# Side-chain replacements in a nanobody against a MoaF-like domain

A proline set in a β-strand, its ring flanked by an isoleucine and a methionine, marks the site studied here. The target is a MoaF-like domain-containing protein from Cytophagales, and the sequence may be just one domain of it. The binder is a nanobody (VHH) of 122 residues. All structures and changes in binding are computed from modelled interfaces, and none is measured.

Target sequence: MKLLSIVAMLLTTATALAQTPANSSAVQNKVWHYSLSGYEVDMTYLSDTTLRWQDKTRDETDPCKTHRLSDHTLLVGWYESDKTFVSLYSDFATGEAYCHVFRPDGKIIPMKGTLVPKK

Starting nanobody: QVQLQESGGGLVQPGGSLRLSCSASGSLSDMPFVGWYRQALGKQRELVANIDIVGSTYYIDSVKGRFTISRDNAKNMVYLQMNSLKPEDTAVYFCNAEKPSSSRPNILYDYWGQGTQVTVSS

A model of the two together, with the target as the first chain:
């Protein structure tokens, strides 16, 4: 009983340590232009835990959490400096994006649109 | 700039029905919220119903089961079917769309129509 639990734990730990980063070289460190419900922003995924976003007036680098849903889809969540939380789904193969913006006052703003590689 | 225009208001007997329509000059398909507000004489404007960008609907309690909101994004139209109308539903009804600011997506700008009068005679 304990021996099987230790082996399963070690295999689970080794599998978790061997897991690749959630984003890929086709996504990471490239600039992606998003158009979401009329809002335009450039996103750079620096790592699974750090992203940069830039719009017309702001440029911010924030810690994030990344879930790789497939070879070409990410779900990324982060707090902006003003405590706004963003949950962003990106399909890099189809160019579809969905976003929830969570305001500190509790309003949830659903947005959708597209992403393309920035030239 | 989105321009909204309501139609379909009028005078109706209690228990009757009306269908309000709102046409938009721009695309409604990327608006987080589109909906209907009303303002009775001497009262503040209040939300009646809205529909979000993915089609989820919300109604205030006083209209649930009687009113139905719908949207046709291809036609840039939003509708309010109002059944079992009551004198308390008498108000000017306004079409509304909420659009994220181009500079800050957590700021929503409201666009309003001119309003259409609904009168339910007692």

Residues are numbered sequentially along each chain, with no antibody numbering scheme. The proline is target P110, and in the starting design binder F33 of CDR1 and D52 and I53 of CDR2 rest against it. CDR3 reaches a more polar region that includes target R58, D82, R103 and K107. Each trial alters the template, meaning the best design so far, and is compared with it.

## 1. I53W

The CDR2 replacement I53W is predicted to bind far more weakly than the template. Binder I53 lies against target P110, M111 and K112, whereas the tryptophan variant cannot be placed on the target with confidence. A plausible inference is that this stretch of strand accommodates a compact aliphatic side chain here but not a broad indole ring. The template keeps I53.

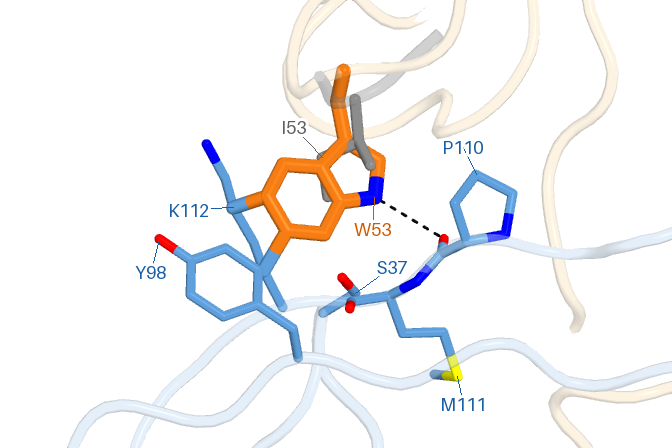
Close-up of I53W with target P110, M111 and K112, showing the old side chain in gray, the new one in orange and target residues in blue. Here and below, any dashes link polar atoms that lie close in one sampled model; the text counts only contacts that most of the models share.

## 2. S101Y

With S101Y in CDR3, the design ranks about level with the template. The serine only grazes target Y39, and the much larger tyrosine does no more, while binder L108 loses its contact with target K107. Position 101 seems too peripheral for an added ring to find a partner. The replacement is not kept.

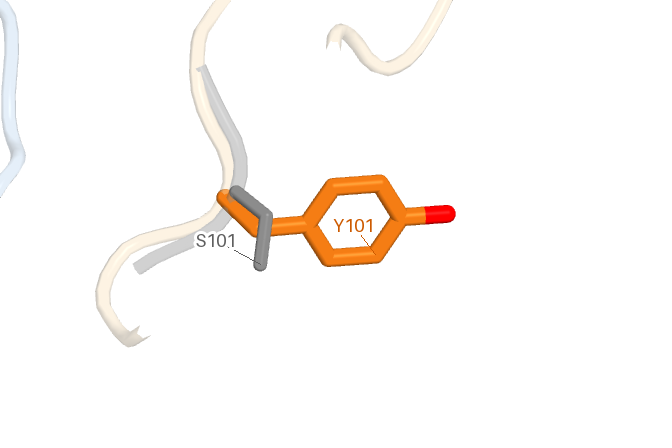
Close-up of S101Y, with no target residue near enough to be drawn.

## 3. D30N and N106D

Together, D30N in CDR1 and N106D in CDR3 are predicted to improve binding. Binder N30 sits against target S37 and keeps the backbone hydrogen bond that the aspartate made. At position 106, the contact and backbone hydrogen bond with target R103 persist, but the hydrogen bond to target T84 is lost and the new carboxylate lies near the like charge of target D82.

Nearby, binder S102 gains a backbone-to-backbone hydrogen bond with target E40, and binder S103 exchanges its backbone hydrogen bond to target R58 for contact with K56. Binder P32 now touches target S37, and binder L108 leaves target K107. These mixed changes offer no clear explanation, and neither replacement can be credited alone. Both enter the template.

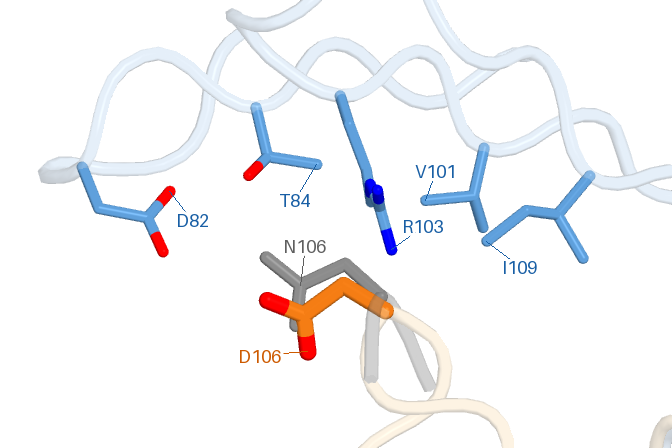
Close-up of N106D with target D82, T84 and R103.

## 4. S103G

S103G, in CDR3, scores below the template. Binder S103 rests on target K56, whereas the glycine only brushes target Y39, D55 and R58. Removing the side chain gives up that contact and probably makes the loop more flexible, raising the cost of ordering it on the target. The serine stays.

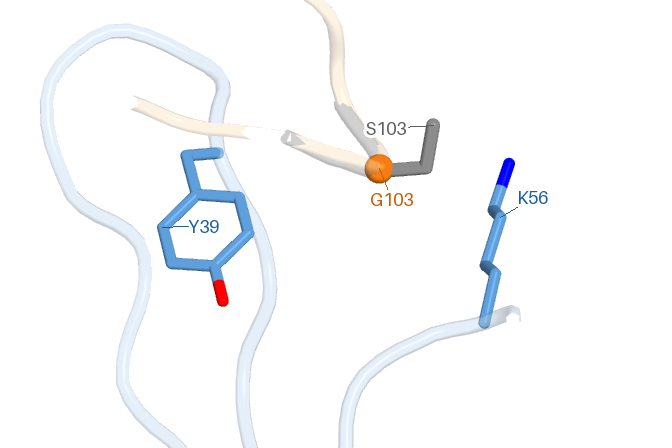
Close-up of S103G with target Y39 and K56.

## 5. R104Y

The CDR3 variant R104Y is predicted to bind much worse. Binder R104 forms a salt bridge with target D82, despite lying close to the positive charge of target R58. With tyrosine, the model finds no reliable arrangement of the complex. A neutral, rigid ring has neither the charge nor the flexible reach of arginine, and either loss could contribute. R104 is retained.

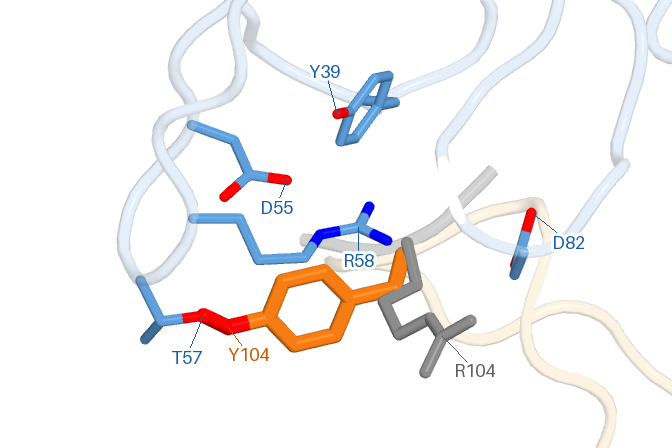
Close-up of R104Y with target R58 and D82.

## 6. V54F

V54F in CDR2 is predicted to bind more tightly. The valine makes no consistent contact with the target, but the phenylalanine reaches target Y98, P110 and K112, while neighbouring binder I53 gives up its contact with target M111. A tyrosine ring, a proline ring and the methylene chain of a lysine all make good partners for an aromatic side chain. The gain therefore probably comes from covering nonpolar surface that valine is too short to reach. F54 joins the template.

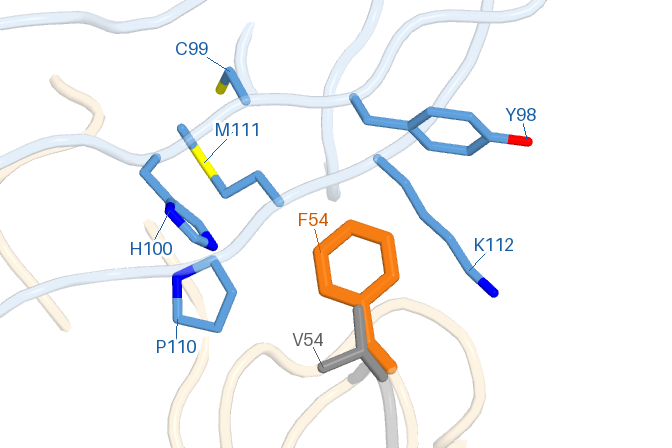
Close-up of V54F with target Y98, P110 and K112.

## 7. F33Y

Making F33Y in CDR1 leaves predicted binding essentially unchanged. The ring stays on target P110, and the tyrosine also touches target K107 and donates a hydrogen bond to the backbone of target I108. That bond may only repay the cost of taking the hydroxyl out of water. The template keeps phenylalanine.

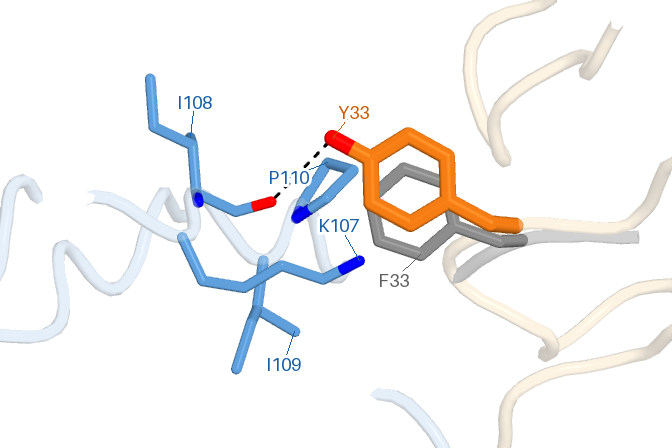
Close-up of F33Y with target K107, I108 and P110.

## 8. S101M and R104K

The CDR3 pair S101M and R104K ranks lower than the template. Methionine at binder position 101 makes only glancing contact with target Y39, much as serine does. Binder K104 still lies against target R58, with the same like-charge proximity, but lacks the salt bridge to target D82.

Lysine is shorter than arginine and has fewer hydrogen-bond donors, so positive charge alone may not suffice here. Since tyrosine at position 101 makes little difference, R104K is the likelier cause, although the two replacements are not separated. Neither is carried forward.

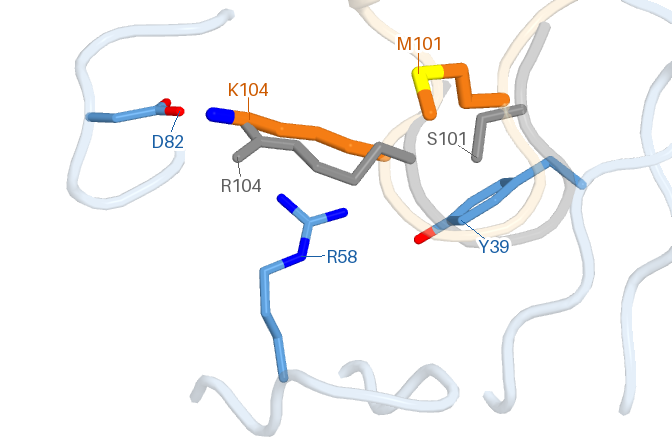
Close-up of R104K and S101M with target Y39, R58 and D82.

## 9. P32T

The CDR1 replacement P32T scores on a par with the template. Threonine preserves the proline's contact with target I109 and adds a hydrogen bond to the backbone of target P110. Elsewhere, the backbone hydrogen bonds from binder N30 to target S37 and from binder S102 to target E40 disappear, as does the contact of binder S103 with target K56. The new bond brings no net benefit, and the proline remains for the next trial.

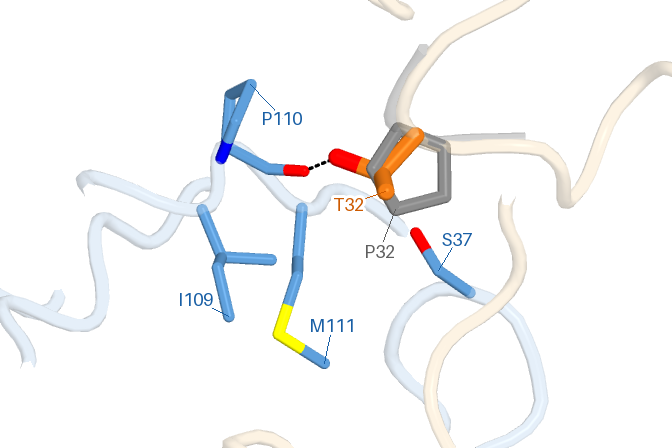
Close-up of P32T with target S37, I109 and P110.

## 10. L108F

L108F in CDR3 is predicted to impair binding. Binder L108 lies on target I109, and the phenylalanine touches both I109 and K107. Other parts of the loop change with it. Binder D106 moves away from target D82 and trades its backbone hydrogen bond with target R103 for a salt bridge to that residue, while binder R104 loses its salt bridge to D82. The larger ring appears to gain local contact at the expense of the fit of CDR3 as a whole. Leucine is kept.

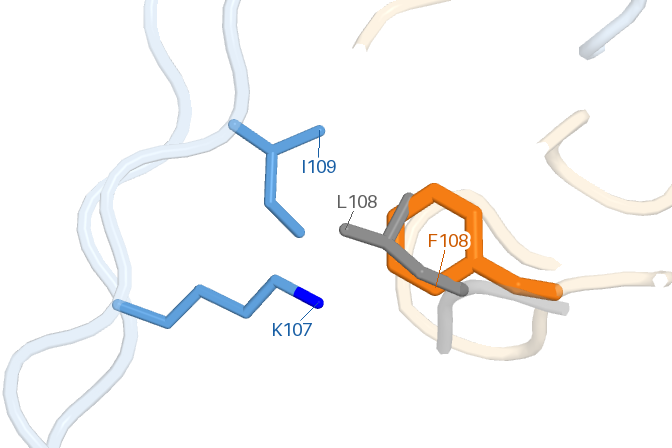
Close-up of L108F with target K107 and I109.

## 11. F33L

With F33L in CDR1, the design ranks far lower. Binder F33 covers target P110, whereas leucine holds no lasting contact with the target. Binder N30 and S102 also lose their backbone hydrogen bonds to target S37 and E40, and binder P100 comes off S37. As tyrosine is tolerated and leucine is not, this position seems to need the reach and flat face of an aromatic ring, which stacks well on proline. F33 stays in the template.

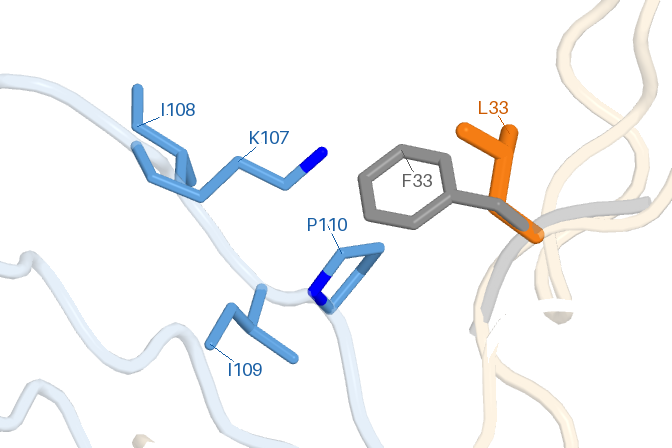
Close-up of F33L with target I109 and P110.

## 12. E98Y

The CDR3 replacement E98Y scores far below the template. Binder E98 forms a salt bridge with target K107, and the tyrosine variant yields no dependable model of the complex. The glutamate may anchor the base of the loop, although the lost charge cannot be distinguished from the added bulk. The glutamate is retained.

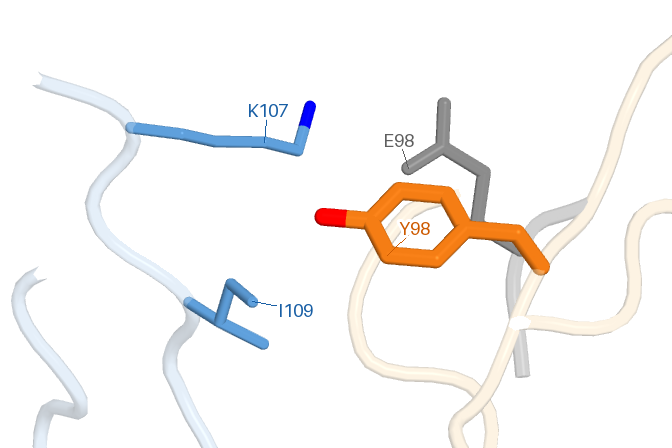
Close-up of E98Y with target K107 and I109, the variant laid onto the earlier design's pose.

## 13. D106T

D106T in CDR3 is predicted to bind about as well as the template. Threonine keeps the contact and backbone hydrogen bond with target R103, touches target T84 and removes the like charge beside target D82. However, binder R104 loses its salt bridge to D82, binder S102 its hydrogen bond to target E40, and binder S103 its contact with target K56.

These changes may offset one another. The result suggests that position 106 does not need a negative charge, and that losing the R104 salt bridge is not always costly overall. The template keeps D106.

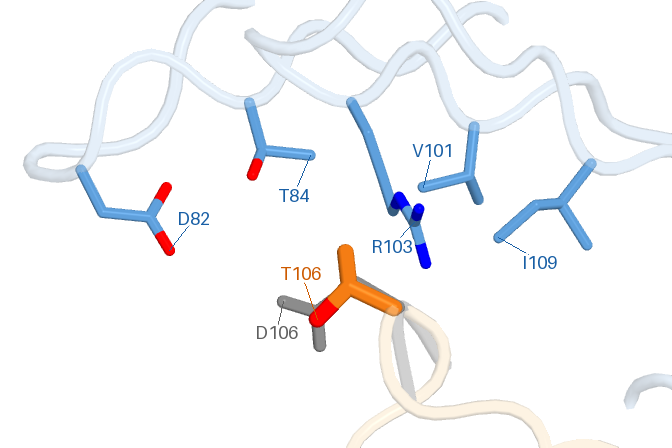
Close-up of D106T with target D82, T84 and R103.

## 14. P32A

The CDR1 variant P32A ranks higher than the template. Where the proline touches target I109, the alanine rests on target P110. The backbone hydrogen bonds of binder N30 and S102 to target S37 and E40 are lost, along with the contact of binder S103 with target K56.

Threonine incurs the same losses without a net gain, so simply removing the proline is not enough. A small methyl group may let CDR1 settle more closely on P110, but the contacts alone do not establish this. A32 enters the template.

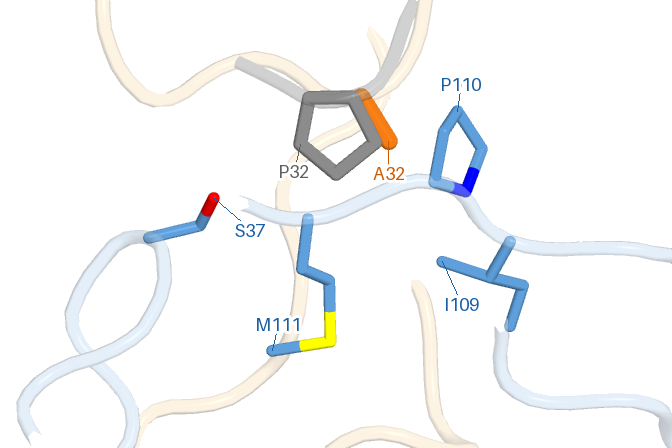
Close-up of P32A with target I109 and P110.

## 15. P105G and L108I

Combining P105G and L108I in CDR3 is predicted to impair binding severely. Binder P105 nestles against target Y39, V101 and M111, whereas glycine leaves that surface and only skims target R58. Binder I108 keeps the contact with target I109 and adds K107. Binder F33 loses contact with K107, and binder R104 no longer pairs with target D82.

Glycine removes both a nonpolar ring and a restraint on the loop, which makes it the more likely cause, but a contribution from I108 cannot be excluded. Neither replacement is kept.

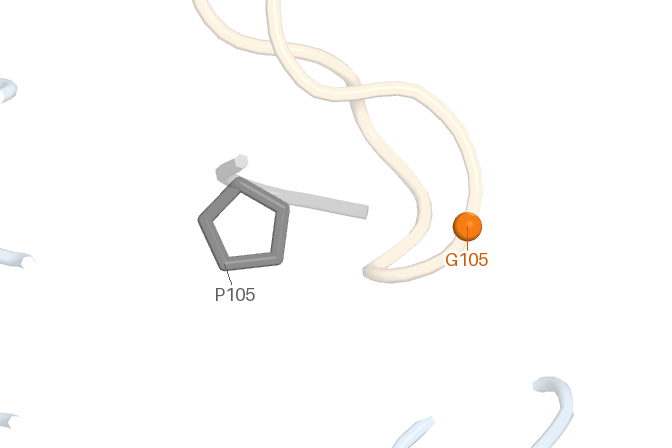
Close-up of P105G, with the old binder laid onto the new pose and no target residue near enough to be drawn.

## The resulting design

The best design is the variant from trial 14, which carries D30N, P32A, V54F and N106D. It ranks far higher than the starting nanobody, and its interface is predicted with confidence.

Final nanobody: QVQLQESGGGLVQPGGSLRLSCSASGSLSNMAFVGWYRQALGKQRELVANIDIFGSTYYIDSVKGRFTISRDNAKNMVYLQMNSLKPEDTAVYFCNAEKPSSSRPDILYDYWGQGTQVTVSS

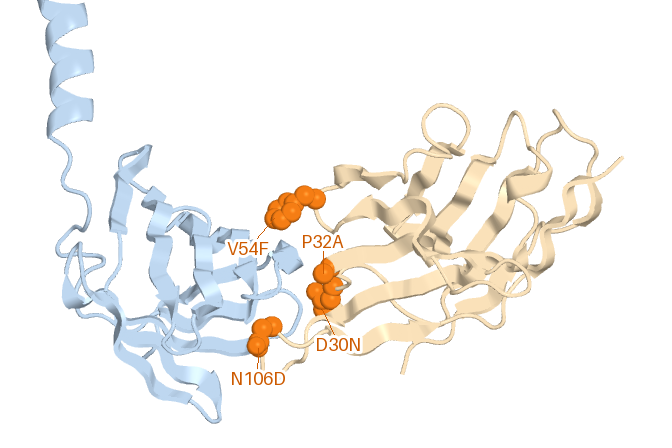
The whole final complex, with the target in pale blue, the binder in pale orange and the side chains that differ from the start as orange spheres.

## What the predictions favor on this target

The predictions favor close, largely nonpolar packing around target P110. This takes a small side chain at binder position 32, an aromatic ring at 33, a compact aliphatic residue such as isoleucine at 53, and a phenylalanine at 54 that extends to target Y98, M111 and K112. In CDR3, the best design places proline at 105 against target Y39, V101 and M111, and leucine at 108 on target I109.

Around this packing, the model favors glutamate at binder position 98 opposite target K107, and arginine at 104 near target D82. Position 106 accepts aspartate or threonine, both keeping a backbone hydrogen bond with target R103, and position 101 contributes little.

The replacements to avoid are tryptophan at binder position 53, leucine at 33, phenylalanine at 108, tyrosine at 98 or 104, and glycine at 103. Lysine at 104 and glycine at 105 are also suspect, though each is tested only in a pair. Added hydrogen bonds at positions 32 and 33 bring no predicted gain, whereas side chains sized to fit the surface around target P110 do.